The target is the death-on-curing protein from Paenibacillaceae, or possibly one domain of it: MKIIYLTRKQIVQLHDYALSQDGGLDGIKEPGYLDLIAEKPYTTLFNEEQYPGLFLKAAIYMEGLATAHAFNDANKRTALFVMLTFMSINGYSIDADADDLFEVTILVATNRWNRTQLARWIEEHARLS

The starting binder is a nanobody of 120 residues: EVQLVESGGGLVQPGGSLRLSCAASGFTISGYSMAWFRQAPGKEREFVAESLVPWLQLYGASVVGRFTMSRDDSKNTVYLQMNSLRAEDTAVYYCAANPLKYYGRPFRYWGQGTLVTVSS

In silico complex, binder last:
Amino acid sequence: MKIIYLTRKQIVQLHDYALSQDGGLDGIKEPGYLDLIAEKPYTTLFNEEQYPGLFLKAAIYMEGLATAHAFNDANKRTALFVMLTFMSINGYSIDADADDLFEVTILVATNRWNRTQLARWIEEHARLS
Amino acid sequence: EVQLVESGGGLVQPGGSLRLSCAASGFTISGYSMAWFRQAPGKEREFVAESLVPWLQLYGASVVGRFTMSRDDSKNTVYLQMNSLRAEDTAVYYCAANPLKYYGRPFRYWGQGTLVTVSS
């Protein structure tokens, strides 16, 4: 089963979209971390995937963007949009309302949820498109 | 009543090109994410392309570099330019729409589809 990954460029485009919706200071604060976030979901060691499964990979994107401050502004909004987009291009929608999405984003950004808890939540709300 | 009406499907040879249109009525696409999906016989529906706004389009891996999605909000219409067509592109192509405030949720509105056949 082939997973479609997001590129650094696509992550920046989703950040631009987040800024267009709610404003904020443009720009990349930590450009090197964007490369790491983009590559992390398909990282292998000794020919084994380190983060197997669609939902864990989605959680890796969202956790990385929500906590690392790679951008000057809109890191939480970007984290959410990247997770939703990664799921969408892989054939899943997320069945949750805006309040639930916001709450999950805050739980991740404040380190109250780890990536395993986030991945479980994503799996529970994922629906085939 | 919300409607999405696809057109432009047909028979085309491998390597050829085809342009699909999806005309929307009953809503204004400027507030919506617009998407193309396809379904070949006996297969699951597959994501093809999505346009959130005129400057942001996303593509499925099987079509990236060959297909280009565009939208014309003034005509309430989206397009899918399909180039370098292959036999595996044979499918019914569906237009779909979702309000941007529900981005990421299941697409609410679907067209009836238009058949694209790629055959020598």

Residues are numbered sequentially along each chain, without an antibody numbering scheme. The site combines a helical surface with a neighboring strand and loops. On the helices, the binder's CDR2 meets target Q13, Y17, T85 and S88. CDR3 reaches from target L84 and T85 to the strand residues S93 and I94 and on to A96, while the framework touches target I4, I89 and S129. All structures and binding effects described here are computed estimates, which only experiment could confirm. Each mutant is compared with the template, the best design up to that point.

The first mutant, S33→A in CDR1, is predicted to bind far better and becomes the template. Neither serine nor alanine makes a steady contact with the target. Elsewhere, binder L58 shifts from target T85 to Q10, and binder A61 gains a contact with target K2. Removing the hydroxyl may change how the binding loops settle, but the contacts do not explain so large a gain.

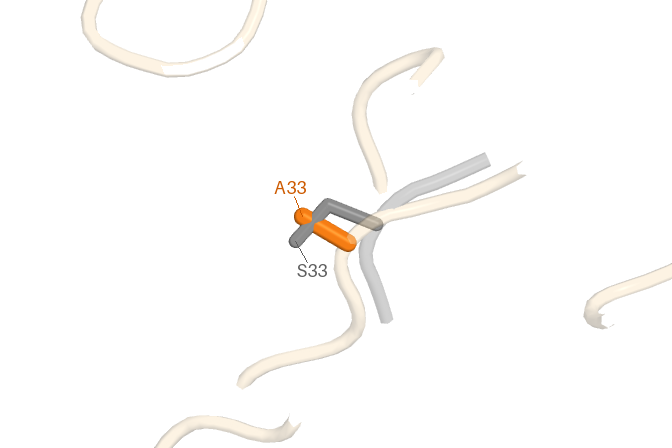
The S33→A site, with the old side chain in gray and the new in orange; target residues, blue in close-ups, are too distant to appear here. In every panel, a dashed line is a polar contact in that particular model; the description keeps to bonds found in a majority of the models.

For Y103→D in CDR3, the predicted effect is strongly negative. The tyrosine lies against target L84, T85 and S88 and forms a hydrogen bond to T85. With aspartate, the binder has no reliable placement on the target. A short, charged side chain is probably a poor substitute for a ring covering this partly nonpolar stretch of helix.

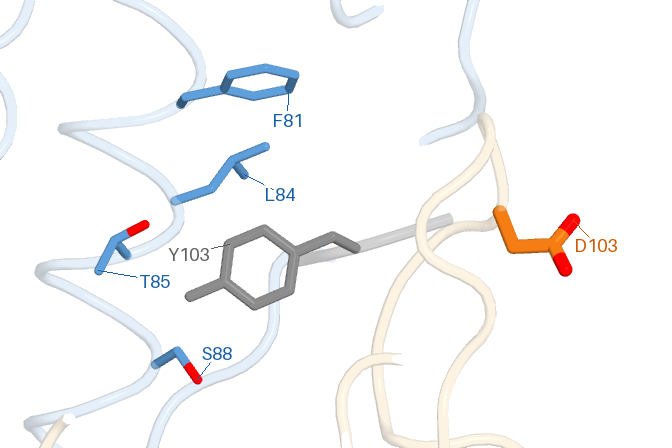
Y103→D, overlaid on the template's pose beside target F81, L84, T85 and S88.

The mutant R105→P is much less likely to bind, by the model. Arginine donates a hydrogen bond to the backbone of target A96 and rests against D97, whereas the proline mutant finds no convincing binding position. Proline restricts the main chain, so it may disturb the adjacent backbone hydrogen bond between binder G104 and target I94.

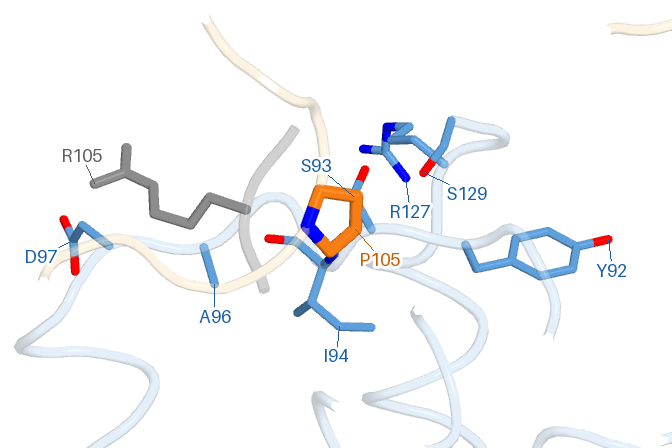
R105→P, overlaid on the template's pose near target S93, I94, A96 and D97.

With Y103→L, the nanobody is predicted to bind far worse. No dependable complex emerges. Leucine offers nonpolar surface but lacks both the flat ring and the hydroxyl, which suggests that hydrophobicity alone is not enough beside target L84, T85 and S88.

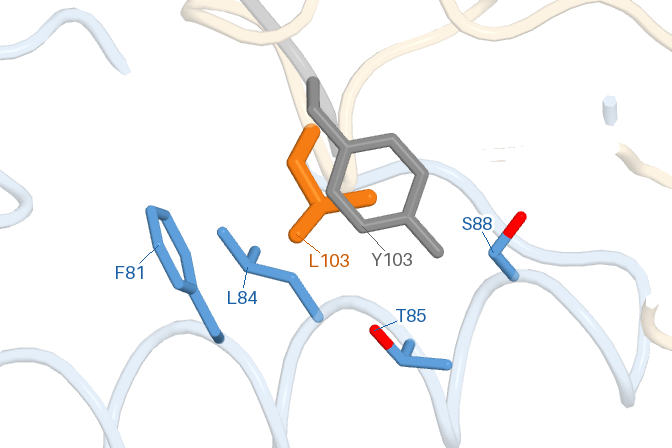
Y103→L, overlaid on the template's pose with target F81, L84, T85 and S88.

The mutation F107→T has a large negative predicted effect. Neither residue touches the target steadily, yet the interface changes. Binder Y103 loses its hydrogen bond to target T85, and framework F37 and A61 lose target S129 and I4, respectively. New hydrogen bonds from binder R108 to target S88 and S129, and a contact from binder F47 to target I4, do not make up the difference. The phenylalanine may support CDR3 from within the nanobody.

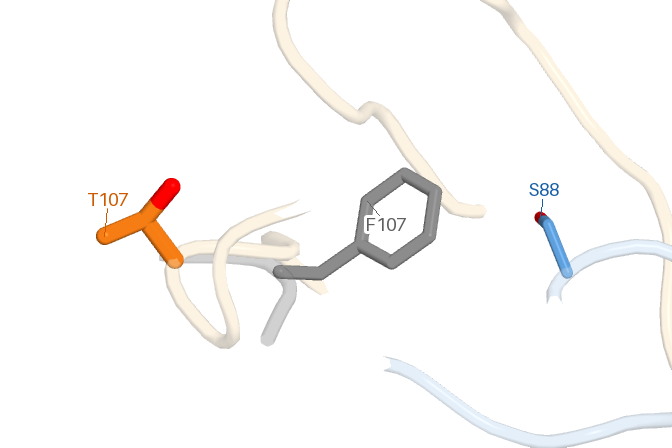
F107→T, shown with target S88.

Combining L56→S, Y103→N and R105→L gives a mutant predicted to bind far worse. The binder adopts a different pose, in which its N103 forms hydrogen bonds to target Q10 and the backbone of Y5. Binder S56 only grazes target L14 and T85, where leucine lay against Q13 and L14, and binder L105 has no stable partner. The loss cannot be assigned to any one mutation.

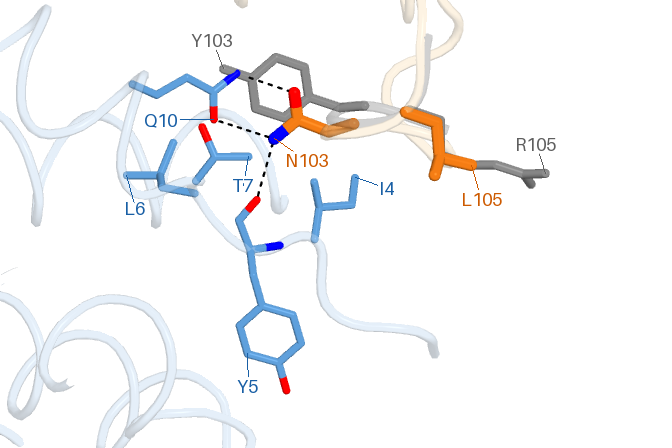
Y103→N and R105→L near target Y5, L6 and Q10, with the template overlaid on the mutant's pose.

By the model, E50→D in CDR2 makes binding much less likely. Glutamate forms a hydrogen bond to target S88, and the aspartate mutant cannot be placed with confidence. Because the charge is the same and the side chain is one methylene shorter, reach is probably what matters.

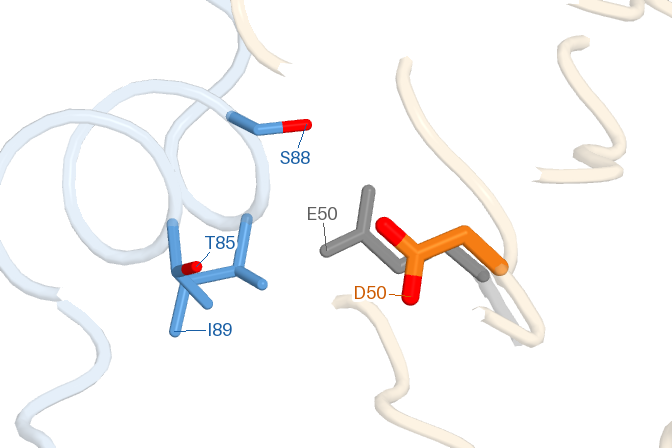
E50→D beside target T85, S88 and I89.

The predicted effect of L100→K, Y103→F and R105→Q together is strongly negative. Binder K100 still touches target Y17, and binder Q105 keeps the hydrogen bond to target A96 but loses D97. Binder F103 sits against target F81 and L84, giving up T85 and S88. Its missing hydroxyl is a plausible cause, although this mutant does not isolate it.

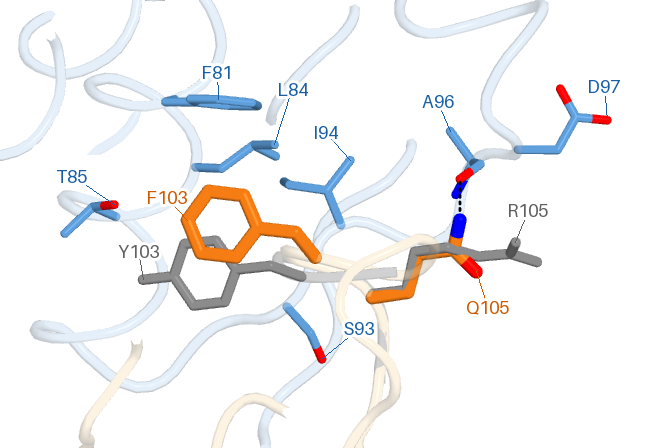
Y103→F and R105→Q, with target F81, L84, T85, A96 and D97.

A mutant carrying E50→G, L58→I and R105→K is predicted to bind far worse. Glycine has no side chain to bond with target S88. Isoleucine keeps target I89 but loses Q10, and lysine keeps the bond to target A96 but loses D97. The result fits a need for glutamate at binder position 50, though all three mutations remove contacts.

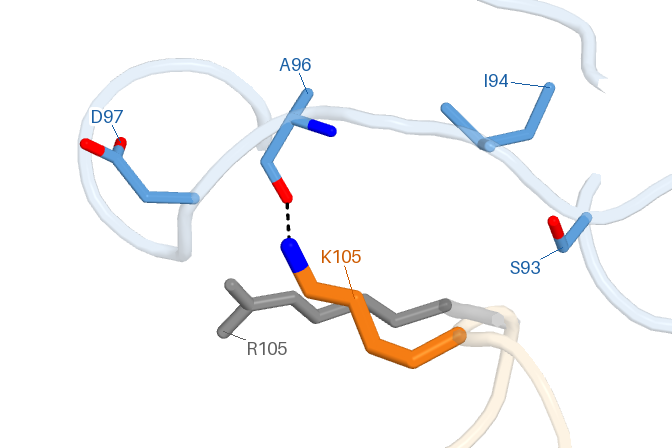
R105→K near target S93, I94, A96 and D97.

With L56→F, L100→M and G104→R, the design is far less likely to bind, by the model. In the template, these positions meet target Q13 and L14, Y17, and the backbone of I94, respectively. The mutant has no reliable pose to compare. Arginine might crowd the close backbone approach that glycine allows, but either of the other mutations could also be responsible.

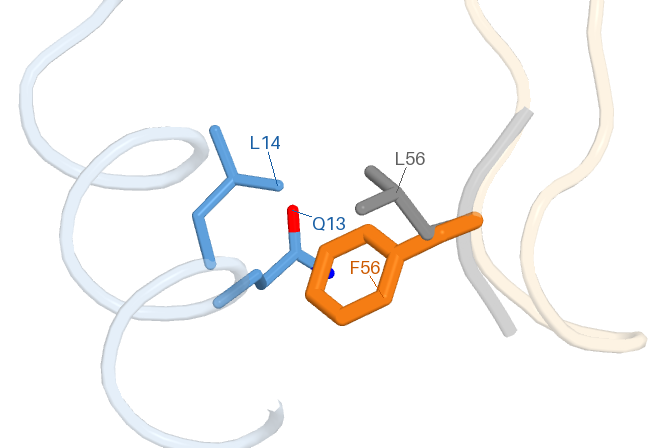
L56→F, overlaid on the template's pose beside target Q13 and L14.

The single mutation L100→H has a large positive predicted effect and joins S33→A in the template. Leucine simply rests on target Y17. Histidine retains that contact, adds a hydrogen bond to Y17 and reaches target Q21. A ring with polar nitrogens seems well suited to a tyrosine and a glutamine, since it can both pack and form hydrogen bonds. Binder L52 and L58 also gain target Y17 and T85, respectively, while binder A61 and Y103 lose target K2 and L84.

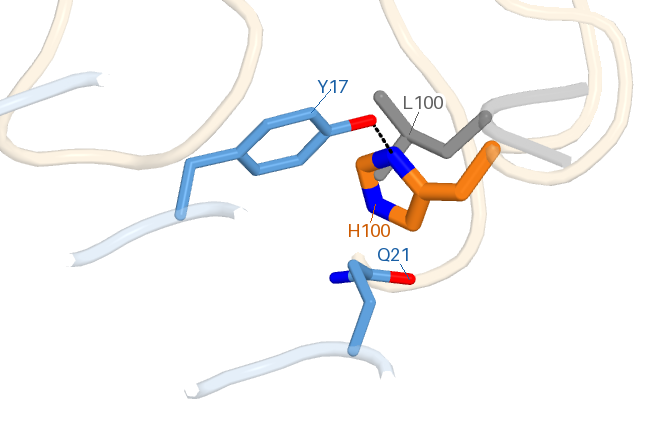
L100→H with target Y17 and Q21.

For R105→M, the predicted effect is about neutral, and the template is unchanged. Methionine gives up the hydrogen bond to the backbone of target A96 and lies along D97 and A98. Framework R45 meanwhile gains a hydrogen bond to the backbone of target S129. Neither the charge nor the hydrogen bond of R105 appears essential, perhaps because the new contacts compensate.

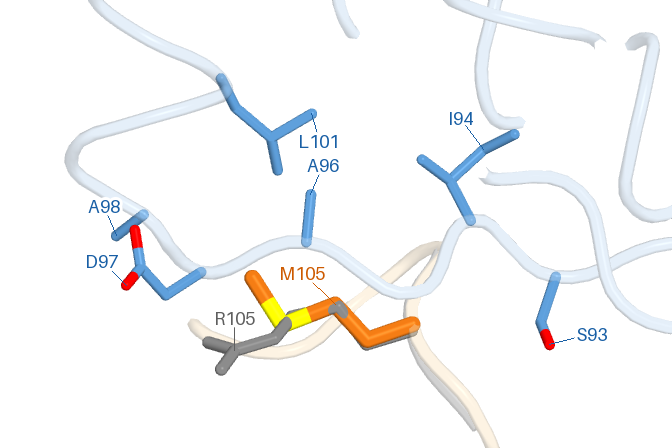
R105→M beside target A96, D97, A98 and L101.

The combination L52→A, L56→M and R105→Q is predicted to bind worse. Alanine loses the contact with target Y17, methionine adds target Q10 to Q13 and L14, and glutamine holds target A96 but not D97. Binder H100 also loses target Q21, and binder L58 loses target T85. Thinner packing on the helices may be the cost, though the three effects cannot be separated.

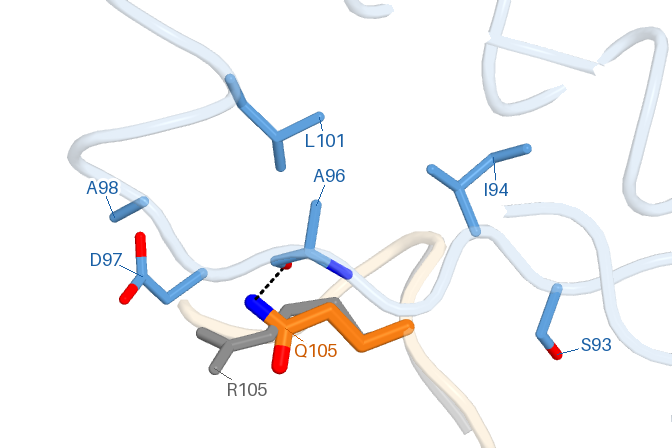
R105→Q near target I94, A96, D97 and A98.

Together, V53→M, L58→F and R105→M make the nanobody more likely to bind, by the model, and all three enter the template. Binder M53 stays on target Y17, and binder M105 again meets target D97 and A98. Binder F58 keeps leucine's contacts with target Q10, T85 and I89 and adds L6 and L14, while binder L56 lets go of L14. The larger ring plausibly fills a mostly nonpolar patch. Since R105→M alone is about neutral, the gain probably involves position 53 or 58, but neither is tested alone.

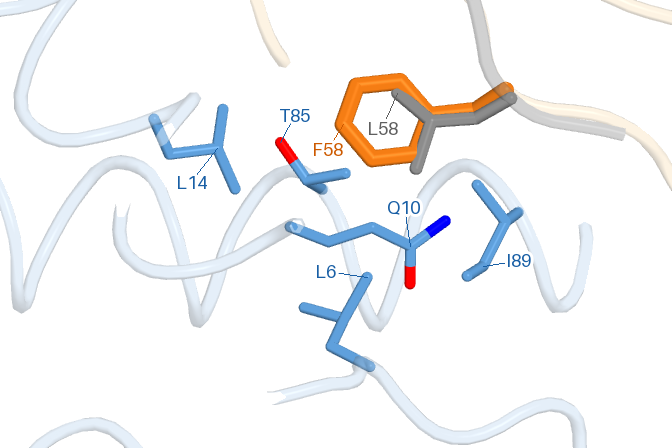
L58→F among target L6, Q10, L14, T85 and I89.

The predicted effect of L52→N is negative. Asparagine still touches target Y17, and binder Y103 even gains contacts with target Y17 and L84. A polar amide may be a poorer partner for the tyrosine ring than leucine is, and more costly to remove from water.

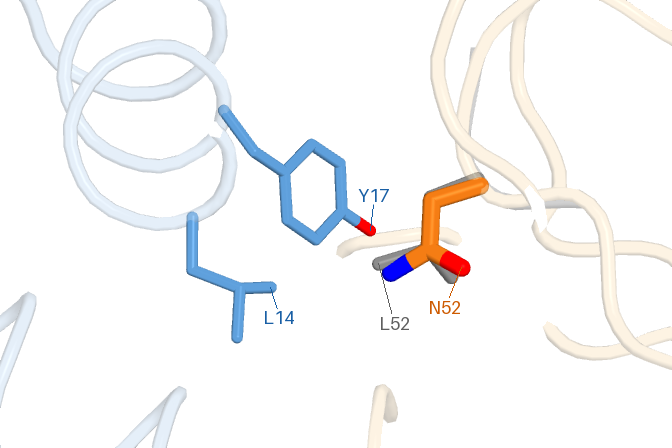
L52→N with target L14 and Y17.

The mutant L52→S is predicted to bind worse. Serine also remains against target Y17, while binder Y103 gains target Y17 and L84 but packs less closely on T85. Two polar replacements thus keep the contact and still fall short, which suggests that position 52 benefits from nonpolar bulk.

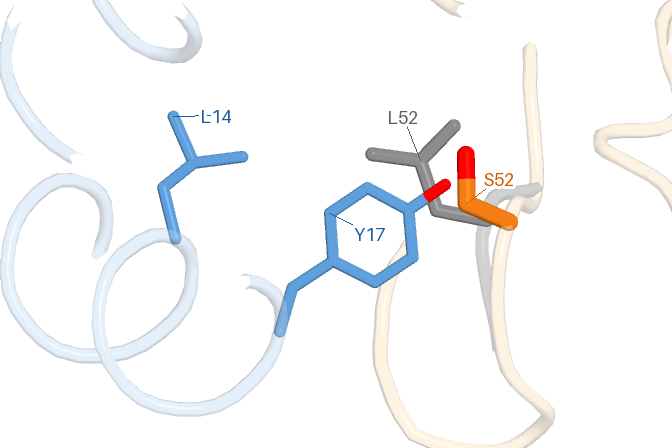
L52→S with target L14 and Y17.

With L52→G, F58→L and G104→I, binding is much less likely, by the model. No trustworthy pose is found. The mutations remove a side chain from target Y17, shrink the residue that reaches target L6 and L14, and put a branched residue at the backbone bond to target I94. Any of these could contribute.

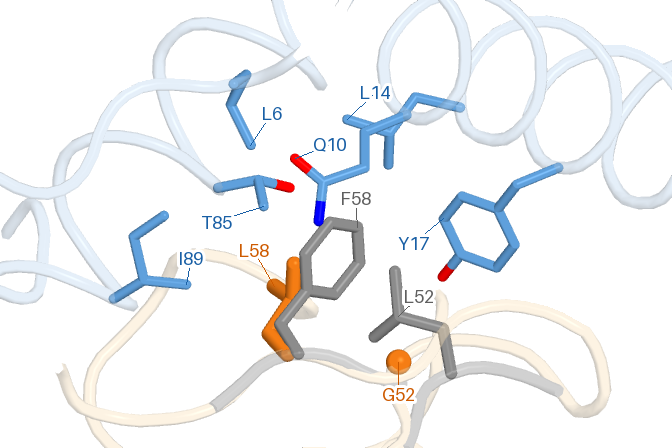
F58→L and L52→G, overlaid on the template's pose near target L6, L14, Y17, T85 and I89.

The best design overall carries S33→A, V53→M, L58→F, L100→H and R105→M. It is predicted to bind far better than the starting nanobody, and its interface is modelled with confidence.

Its sequence is: EVQLVESGGGLVQPGGSLRLSCAASGFTISGYAMAWFRQAPGKEREFVAESLMPWLQFYGASVVGRFTMSRDDSKNTVYLQMNSLRAEDTAVYYCAANPHKYYGMPFRYWGQGTLVTVSS

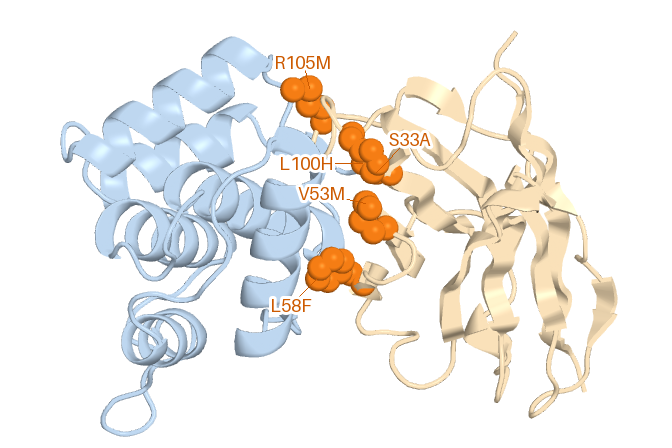
The whole final complex, with the target in pale blue, the binder in pale orange and the side chains that differ from the start as orange spheres.

Against this target, the predictions favor nonpolar packing on the helices, combined with a few well-placed hydrogen bonds. Target Y17 is best surrounded by hydrophobic binder residues (L52, M53, W55 and L56) and by a histidine at 100 that both packs and bonds to it. Phenylalanine at binder position 58 appears to suit the patch formed by target L6, Q10, L14, T85 and I89. The favored polar anchors are binder E50, long enough to reach target S88, and binder Y103, which covers and bonds to target T85.

Along the target's strand, the predictions favor keeping binder G104 paired with the backbone of I94, although this glycine is only ever replaced alongside other mutations. Binder position 105 accepts arginine or methionine, and A33 and F107 are preferred even without steady target contacts. The changes to avoid are proline at 105, a shorter side chain at 50, small polar residues at 52, threonine at 107 and loss of the tyrosine at 103.